The target is a DUF374 domain-containing protein from Rhodobacterales: MPLIASINAILARFSGNAIAFVYHRWSASWSVDKAEISRLEELSSAGEGVILVFWHGKFLPLFALLEGQHAVVFTSDGFRGAVIAQICQRFGHVPSILPPGGQGAAYRHMIRETRHGKTIAFATDGPLGPHRQAKPGAVRMASQLGFLILPVSAESQPARVMEKRWDKRVWPHWGATVTLRTGDPIRIPAGLKGDAVRKWTAIVTQAIDANEHRK

The starting design is a 70-residue minibinder: SEEYEEEIIKLLKKYGFNYLTEEELELIIEFAKKNNISIEILEIILKIFGKSPDSDDVDFLLLLIMAFSS

A model of the two together, with the target as the first chain:
Amino acid sequence: MPLIASINAILARFSGNAIAFVYHRWSASWSVDKAEISRLEELSSAGEGVILVFWHGKFLPLFALLEGQHAVVFTSDGFRGAVIAQICQRFGHVPSILPPGGQGAAYRHMIRETRHGKTIAFATDGPLGPHRQAKPGAVRMASQLGFLILPVSAESQPARVMEKRWDKRVWPHWGATVTLRTGDPIRIPAGLKGDAVRKWTAIVTQAIDANEHRK
Amino acid sequence: SEEYEEEIIKLLKKYGFNYLTEEELELIIEFAKKNNISIEILEIILKIFGKSPDSDDVDFLLLLIMAFSS
Repeated sequence: MPLIASINAILARFSGNAIAFVYHRWSASWSVDKAEISRLEELSSAGEGVILVFWHGKFLPLFALLEGQHAVVFTSDGFRGAVIAQICQRFGHVPSILPPGGQGAAYRHMIRETRHGKTIAFATDGPLGPHRQAKPGAVRMASQLGFLILPVSAESQPARVMEKRWDKRVWPHWGATVTLRTGDPIRIPAGLKGDAVRKWTAIVTQAIDANEHRK
Repeated sequence: SEEYEEEIIKLLKKYGFNYLTEEELELIIEFAKKNNISIEILEIILKIFGKSPDSDDVDFLLLLIMAFSS
């Protein structure tokens, strides 16, 4: 029993390391335009806490575009958590494993981890969608922590887009041109409850979409 | 070959990747062909994911196939 669990943890670690290595090489092949990262860097150097919000399908290009920004990424434990941790290490991000015990325990953990002017990354329509409908978690956290919400997205060309997946997952080609897009920061009022959270979550949804469809 | 693709499909179903979109299936086959992955190596990779893979595990599967490039 304990030996088998230890072997599985070792396999997850080696698999995660292999995944992180090839992902980093893949992203290194891209022609990257991330001039708009300066908006996040200016907010961070001013001491602002920032919640990056984006659609789940943009995860792959965004994770690499944001390399070195030390974004806190929340994940479950197990195999996926081990893989995400290796990817975070390779790309200069911060993995944080959510505790068991339901949404309340997870939320309290997220608040504890991010109290002091950190950058947080949220695929706001995840983990299960529907596509392009933000969940309220980022708005709740921004309201409680006094953090700014910053919409981000990526344009990838050429890329395969998995149109039949719920999240329209984007897989940039080797050597693709990959461009970071940042929207305007959004200040969420403190102390939001109930319907106000839903209203502001709708505003965030519109801001992410507007950022993706600029021009 | 057609036989190779059919064996990939069988293995994916055997290891719980049985609700893939057609796009995901095509991409897995494409990556396996491009990276010259044998059926034996693919089975080793698939065992890593355990009993109930989901859509995020497809991304990790594709990345593992790329990592076995020879």

The site has a greasy helical face, including target I19, V22, Y23, W26 and F79, beside a strand-and-loop region carrying R160, M162, K164, R165, R169 and W171. The binder meets it mainly with helices 2 and 4. All structures and binding effects here are computed predictions, not measurements.

## S55W

Problem: Binder S55, in helix 4, makes a backbone hydrogen bond to target R165. How does S55W fare?

Solution: It comes out far behind in the prediction. Tryptophan keeps the bond and reaches target P127 and L128, but binder F49, F60 and L63 lose contacts. Its bulk may shift the binder.

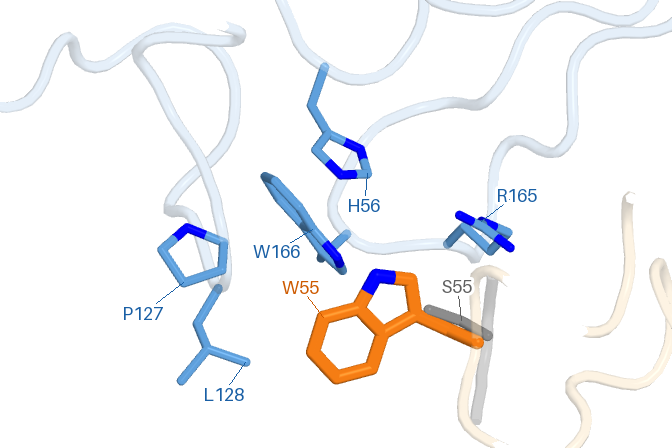
S55W near target P127, L128 and R165, with the old side chain gray, the new one orange and target residues blue. Dashes in these pictures mark polar contacts in a single prediction; some don't hold up in repeat predictions, and the text doesn't count them.

## S55P

Problem: What if S55P puts proline at that same contact with target R165?

Solution: Predicted binding is about unchanged. Proline only grazes R165, and binder D56 loses its salt bridge to target R169. The serine seems dispensable, but the starting design stays.

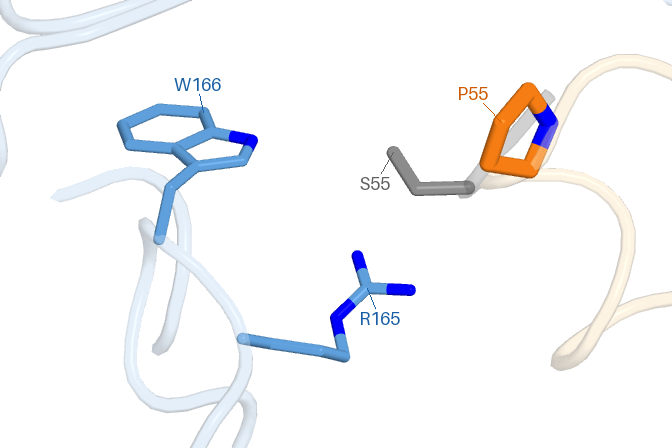
S55P beside target R165 and W166.

## E23Q, E24L, S52K

Problem: In helix 2, binder E23 hydrogen-bonds to the backbone of target E163 and K164, and E24 pairs with target R165. Loop residue S52 grazes target R80. What do E23Q, E24L and S52K do?

Solution: They are predicted to weaken binding greatly. Q23 keeps the hydrogen bonds, L24 trades its salt bridge for packing on target M162, and K52 finds no steady partner. Together they make the binder more positive, which probably suits this arginine-rich site poorly.

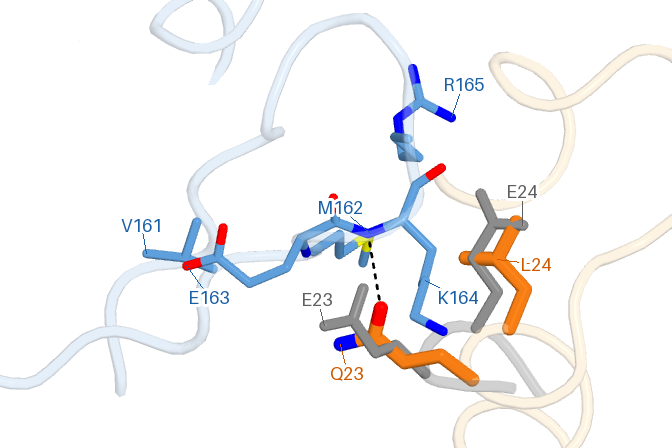
E23Q and E24L beside target M162, E163, K164 and R165.

## D59Y

Problem: Binder D59, in helix 4, forms a salt bridge with target R169 and a hydrogen bond with W171. What follows from D59Y?

Solution: The variant is far less likely to bind, by the model, which cannot place it confidently. A bulky, neutral ring presumably cannot replace a small acid serving both partners.

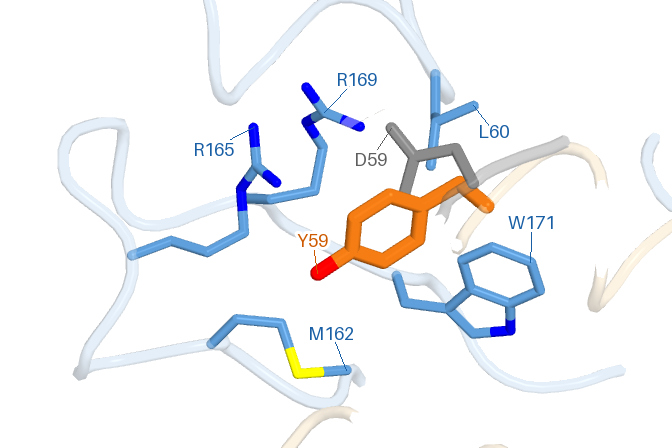
D59Y near target R169 and W171.

## L27F

Problem: Binder L27, in helix 2, rests against target R160 and M162. What is the effect of L27F?

Solution: The predicted effect is positive, making this the best design so far. Phenylalanine keeps both contacts and adds target W171, so the larger ring likely fills space that leucine leaves open.

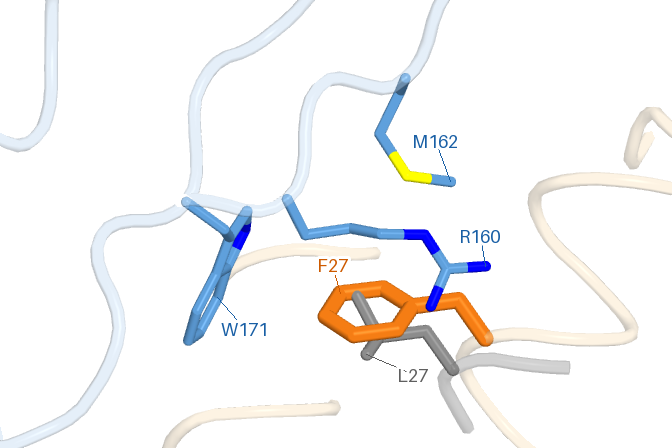
L27F with target R160, M162 and W171.

## F49Y, S55V, L64M

Problem: Binder F49, in helix 3, touches target F79, S55 bonds to target R165, and L64, in helix 4, meets target S15 and I19. How do F49Y, S55V and L64M fare?

Solution: The variant falls far behind in the prediction. V55 and M64 keep their partners, but Y49 nearly loses F79, and binder L63 loses target Y23. Looser packing may be responsible, though no single mutation can be blamed.

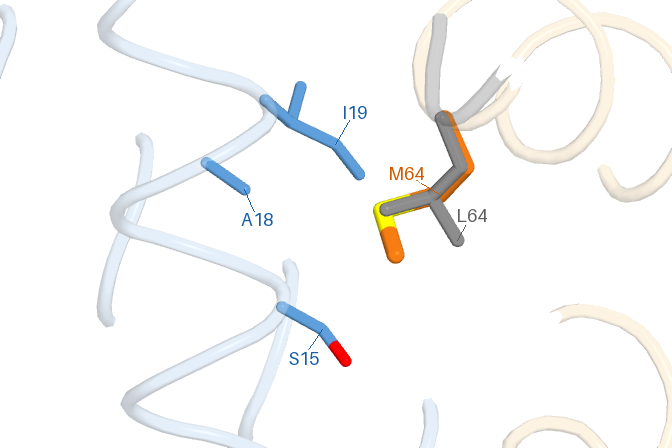
L64M beside target S15, A18 and I19.

## T21V, F27V, L63E

Problem: Binder loop residue T21 brushes target K164, and F27 covers target R160, M162 and W171. In helix 4, L63 nestles among target I19, V22, Y23, W26 and W171. What about T21V, F27V and L63E?

Solution: The predicted effect is strongly negative, and no reliable pose emerges. Burying a charge at 63 is a plausible cause, as is shrinking 27.

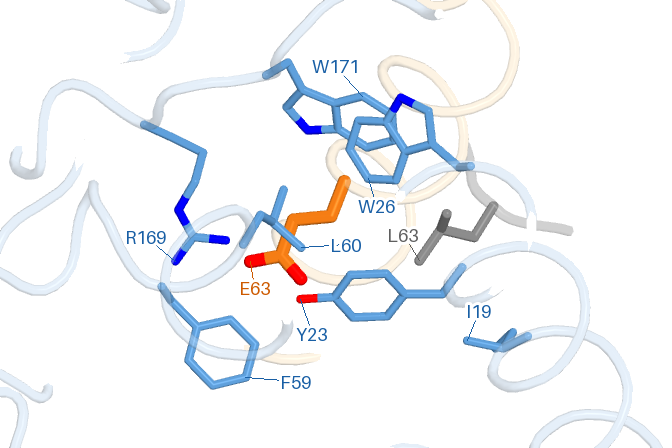
L63E, overlaid on the earlier design's pose, among target I19, Y23, W26 and W171.

## S55P with F27

Problem: With F27 in place, binder S55 still bonds to target R165. What does S55P do here?

Solution: The prediction is about level, and the mutation is not kept. This time proline holds the backbone bond, which needs no serine hydroxyl.

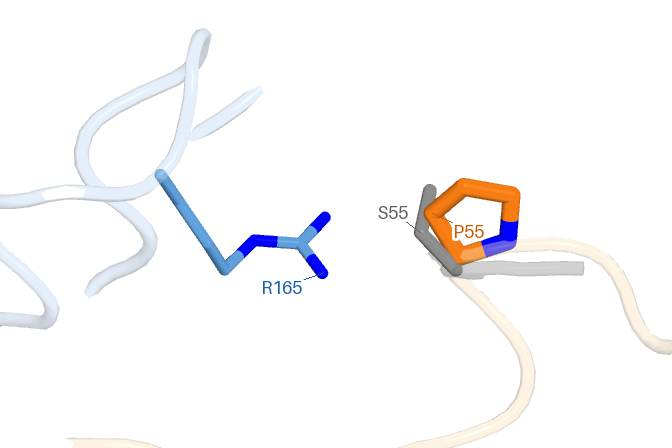
S55P next to target R165.

## E26Q, I48Y, D56E

Problem: Binder E26, in helix 2, skims target R160, and I48, in helix 3, touches target F79. D56, in helix 4, pairs with target R165 and R169. How do E26Q, I48Y and D56E change things?

Solution: The variant is predicted to bind far more weakly. Q26 has no steady contact, and Y48 moves to target L11 and S15. E56 leaves both arginines for target H56 and R80, suggesting that an acid's length matters, although the mutations are not separated.

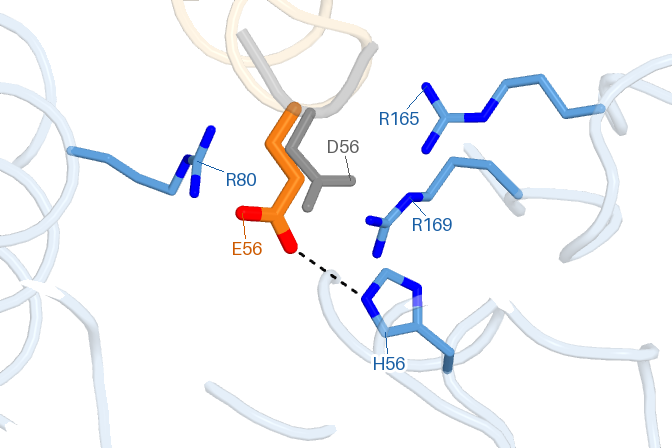
D56E among target H56, R80, R165 and R169.

## L63F

Problem: Binder L63 fills the pocket lined by target I19, V22, Y23, W26 and W171. How does L63F compare?

Solution: It comes out behind in the prediction. The ring keeps those contacts and adds target L60, but binder F49 loses target F79. In this design, the extra bulk may disturb packing elsewhere.

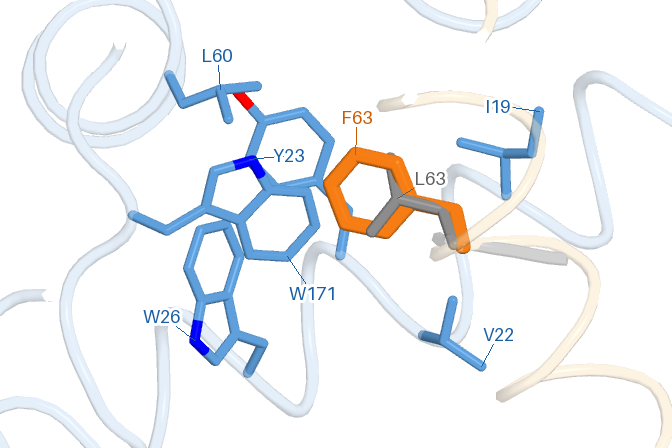
L63F among target I19, V22, Y23, W26, L60 and W171.

## I48V

Problem: Binder I48 leans on target F79. What happens when I48V trims it?

Solution: Predicted binding barely moves, and isoleucine stays. Valine still reaches F79, so the extra carbon seems to contribute little.

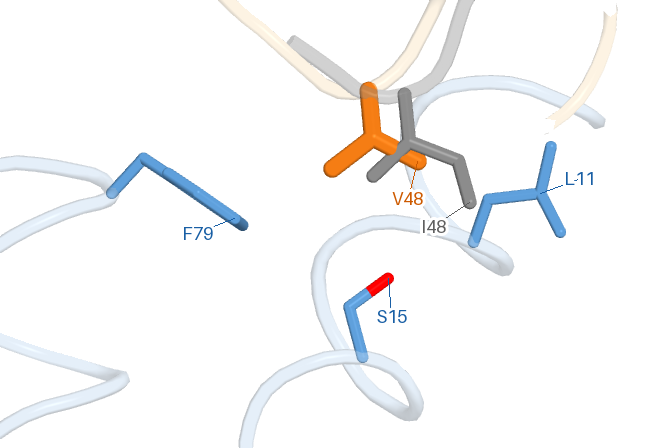
I48V near target L11, S15 and F79.

## E26I, F31E, S55P

Problem: Binder E26 skims target R160, F31 in helix 2 touches target W171, and S55 bonds to target R165. What comes of E26I, F31E and S55P?

Solution: The variant is more likely to bind, by the model, and becomes the best design so far. Neither I26 nor E31 holds a steady contact, while P55 keeps the backbone bond. Binder M66 shifts from target V22 to W171, perhaps compensating for F31. The contacts do not clearly explain the gain.

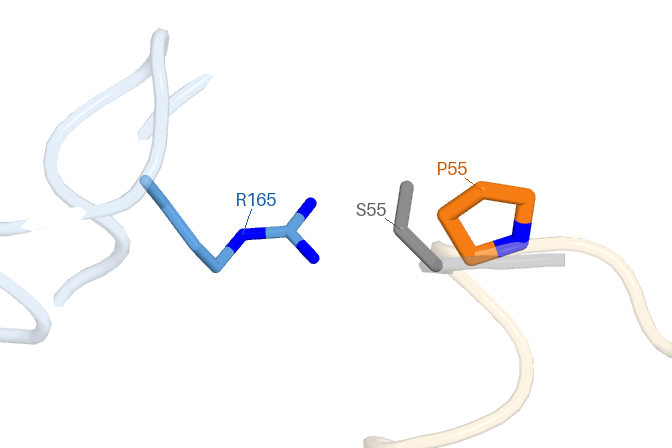
S55P beside target R165.

## E23R, D56Y, D59P

Problem: Binder E23 bonds to the target backbone at E163 and K164, while D56 and D59 share target R169. What do E23R, D56Y and D59P do?

Solution: They are predicted to weaken binding sharply, leaving the pose uncertain. Removing these acids probably spoils the charge match, and proline may also distort helix 4.

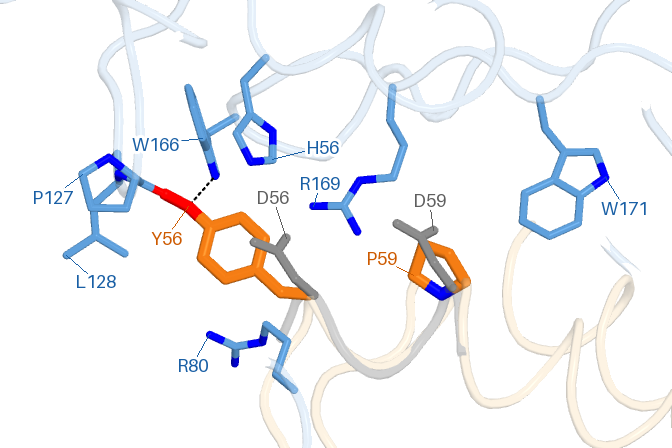
D56Y and D59P near target H56, R80, R169 and W171.

## E23D, I48V, L63F

Problem: Binder E23 holds the target backbone at E163 and K164, I48 touches target S15 and F79, and L63 occupies the greasy pocket. How do E23D, I48V and L63F fare together?

Solution: The variant comes out ahead in the prediction and is the best design so far. D23 keeps the hydrogen bonds, V48 keeps F79, and F63 trades target V22 for L60. Binder F60 gains target I87, and M66 regains V22. Earlier, L63F alone was unfavorable and I48V neutral, so the gain may come from E23D or from how the changes fit together.

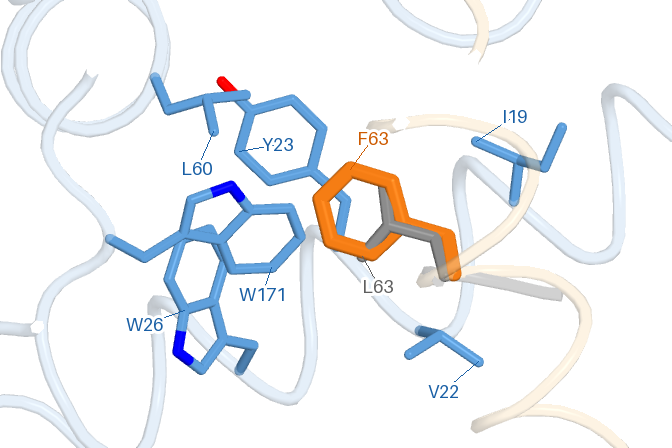
L63F with target I19, V22, Y23, W26, L60 and W171.

## E7G, I29F, I44A

Problem: Binder E7, I29 and I44, in helices 1, 2 and 3, have no steady target contacts. What is the effect of E7G, I29F and I44A?

Solution: The predicted effect is about neutral, and none is kept. The replacements also stay off the target, which likely explains it.

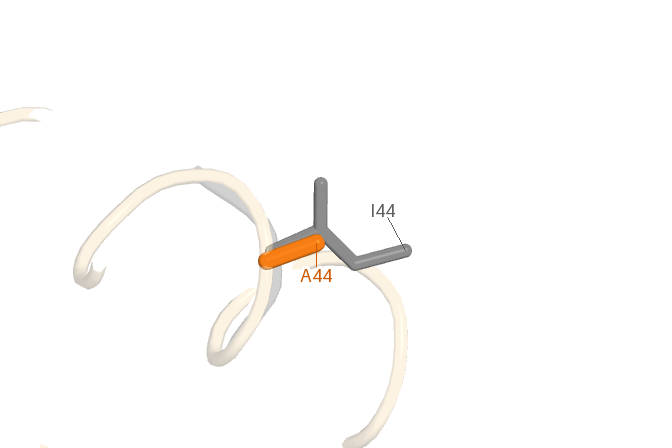
I44A, with no target residue close enough to draw.

## E22D, D54M, M66I

Problem: Binder E22, in helix 2, pairs with target K164, and loop residue D54 touches target R80. M66, in helix 4, spans target V22 and W171. What about E22D, D54M and M66I?

Solution: The variant is predicted to bind more weakly and is dropped. D22 and M54 lose their partners, and I66 keeps only V22. Shorter reach at 22 and 66 may contribute, as may the lost charge at 54.

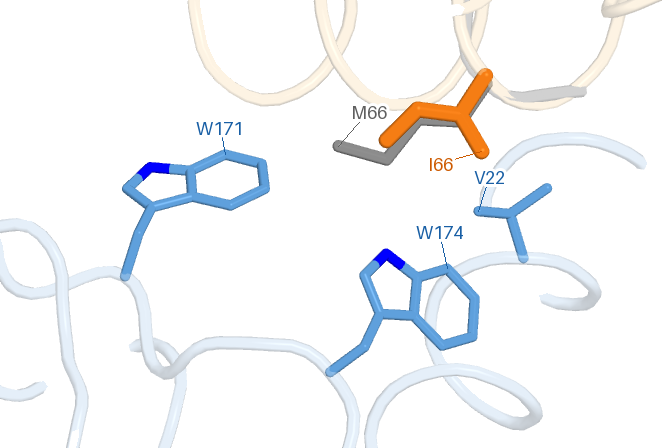
M66I near target V22, W171 and W174.

## What the target wants

The best design overall carries E23D, E26I, L27F, F31E, I48V, S55P and L63F: SEEYEEEIIKLLKKYGFNYLTEDELIFIIEEAKKNNISIEILEIILKVFGKSPDPDDVDFLLFLIMAFSS

It comes out far ahead of the start in the prediction, with a confidently modelled interface.

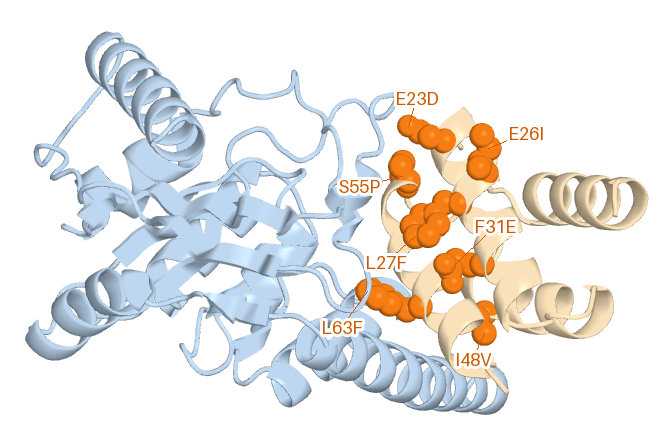
The final complex, with the target pale blue, the binder pale orange and changed side chains as orange spheres.

The predictions favor a hydrophobic center. Binder F60, F63, L64 and M66 cover the target's helical face, V48 and F49 meet target F79, and an aromatic ring at 27 reaches target W171. Position 63 takes leucine or phenylalanine, depending on the rest of the design.

Around that center, they favor acids facing the target's positive charges: binder E22 for K164, E24 for R165, E30 for R160, D57 for R80, and the short aspartates D56 and D59 for R169. Binder D23 holds the target's loop backbone.

The clearest things to avoid, by the model, are tryptophan at 55 and tyrosine at 59. Variants with several mutations also argue against stripping away the acids or putting a charge in the greasy pocket.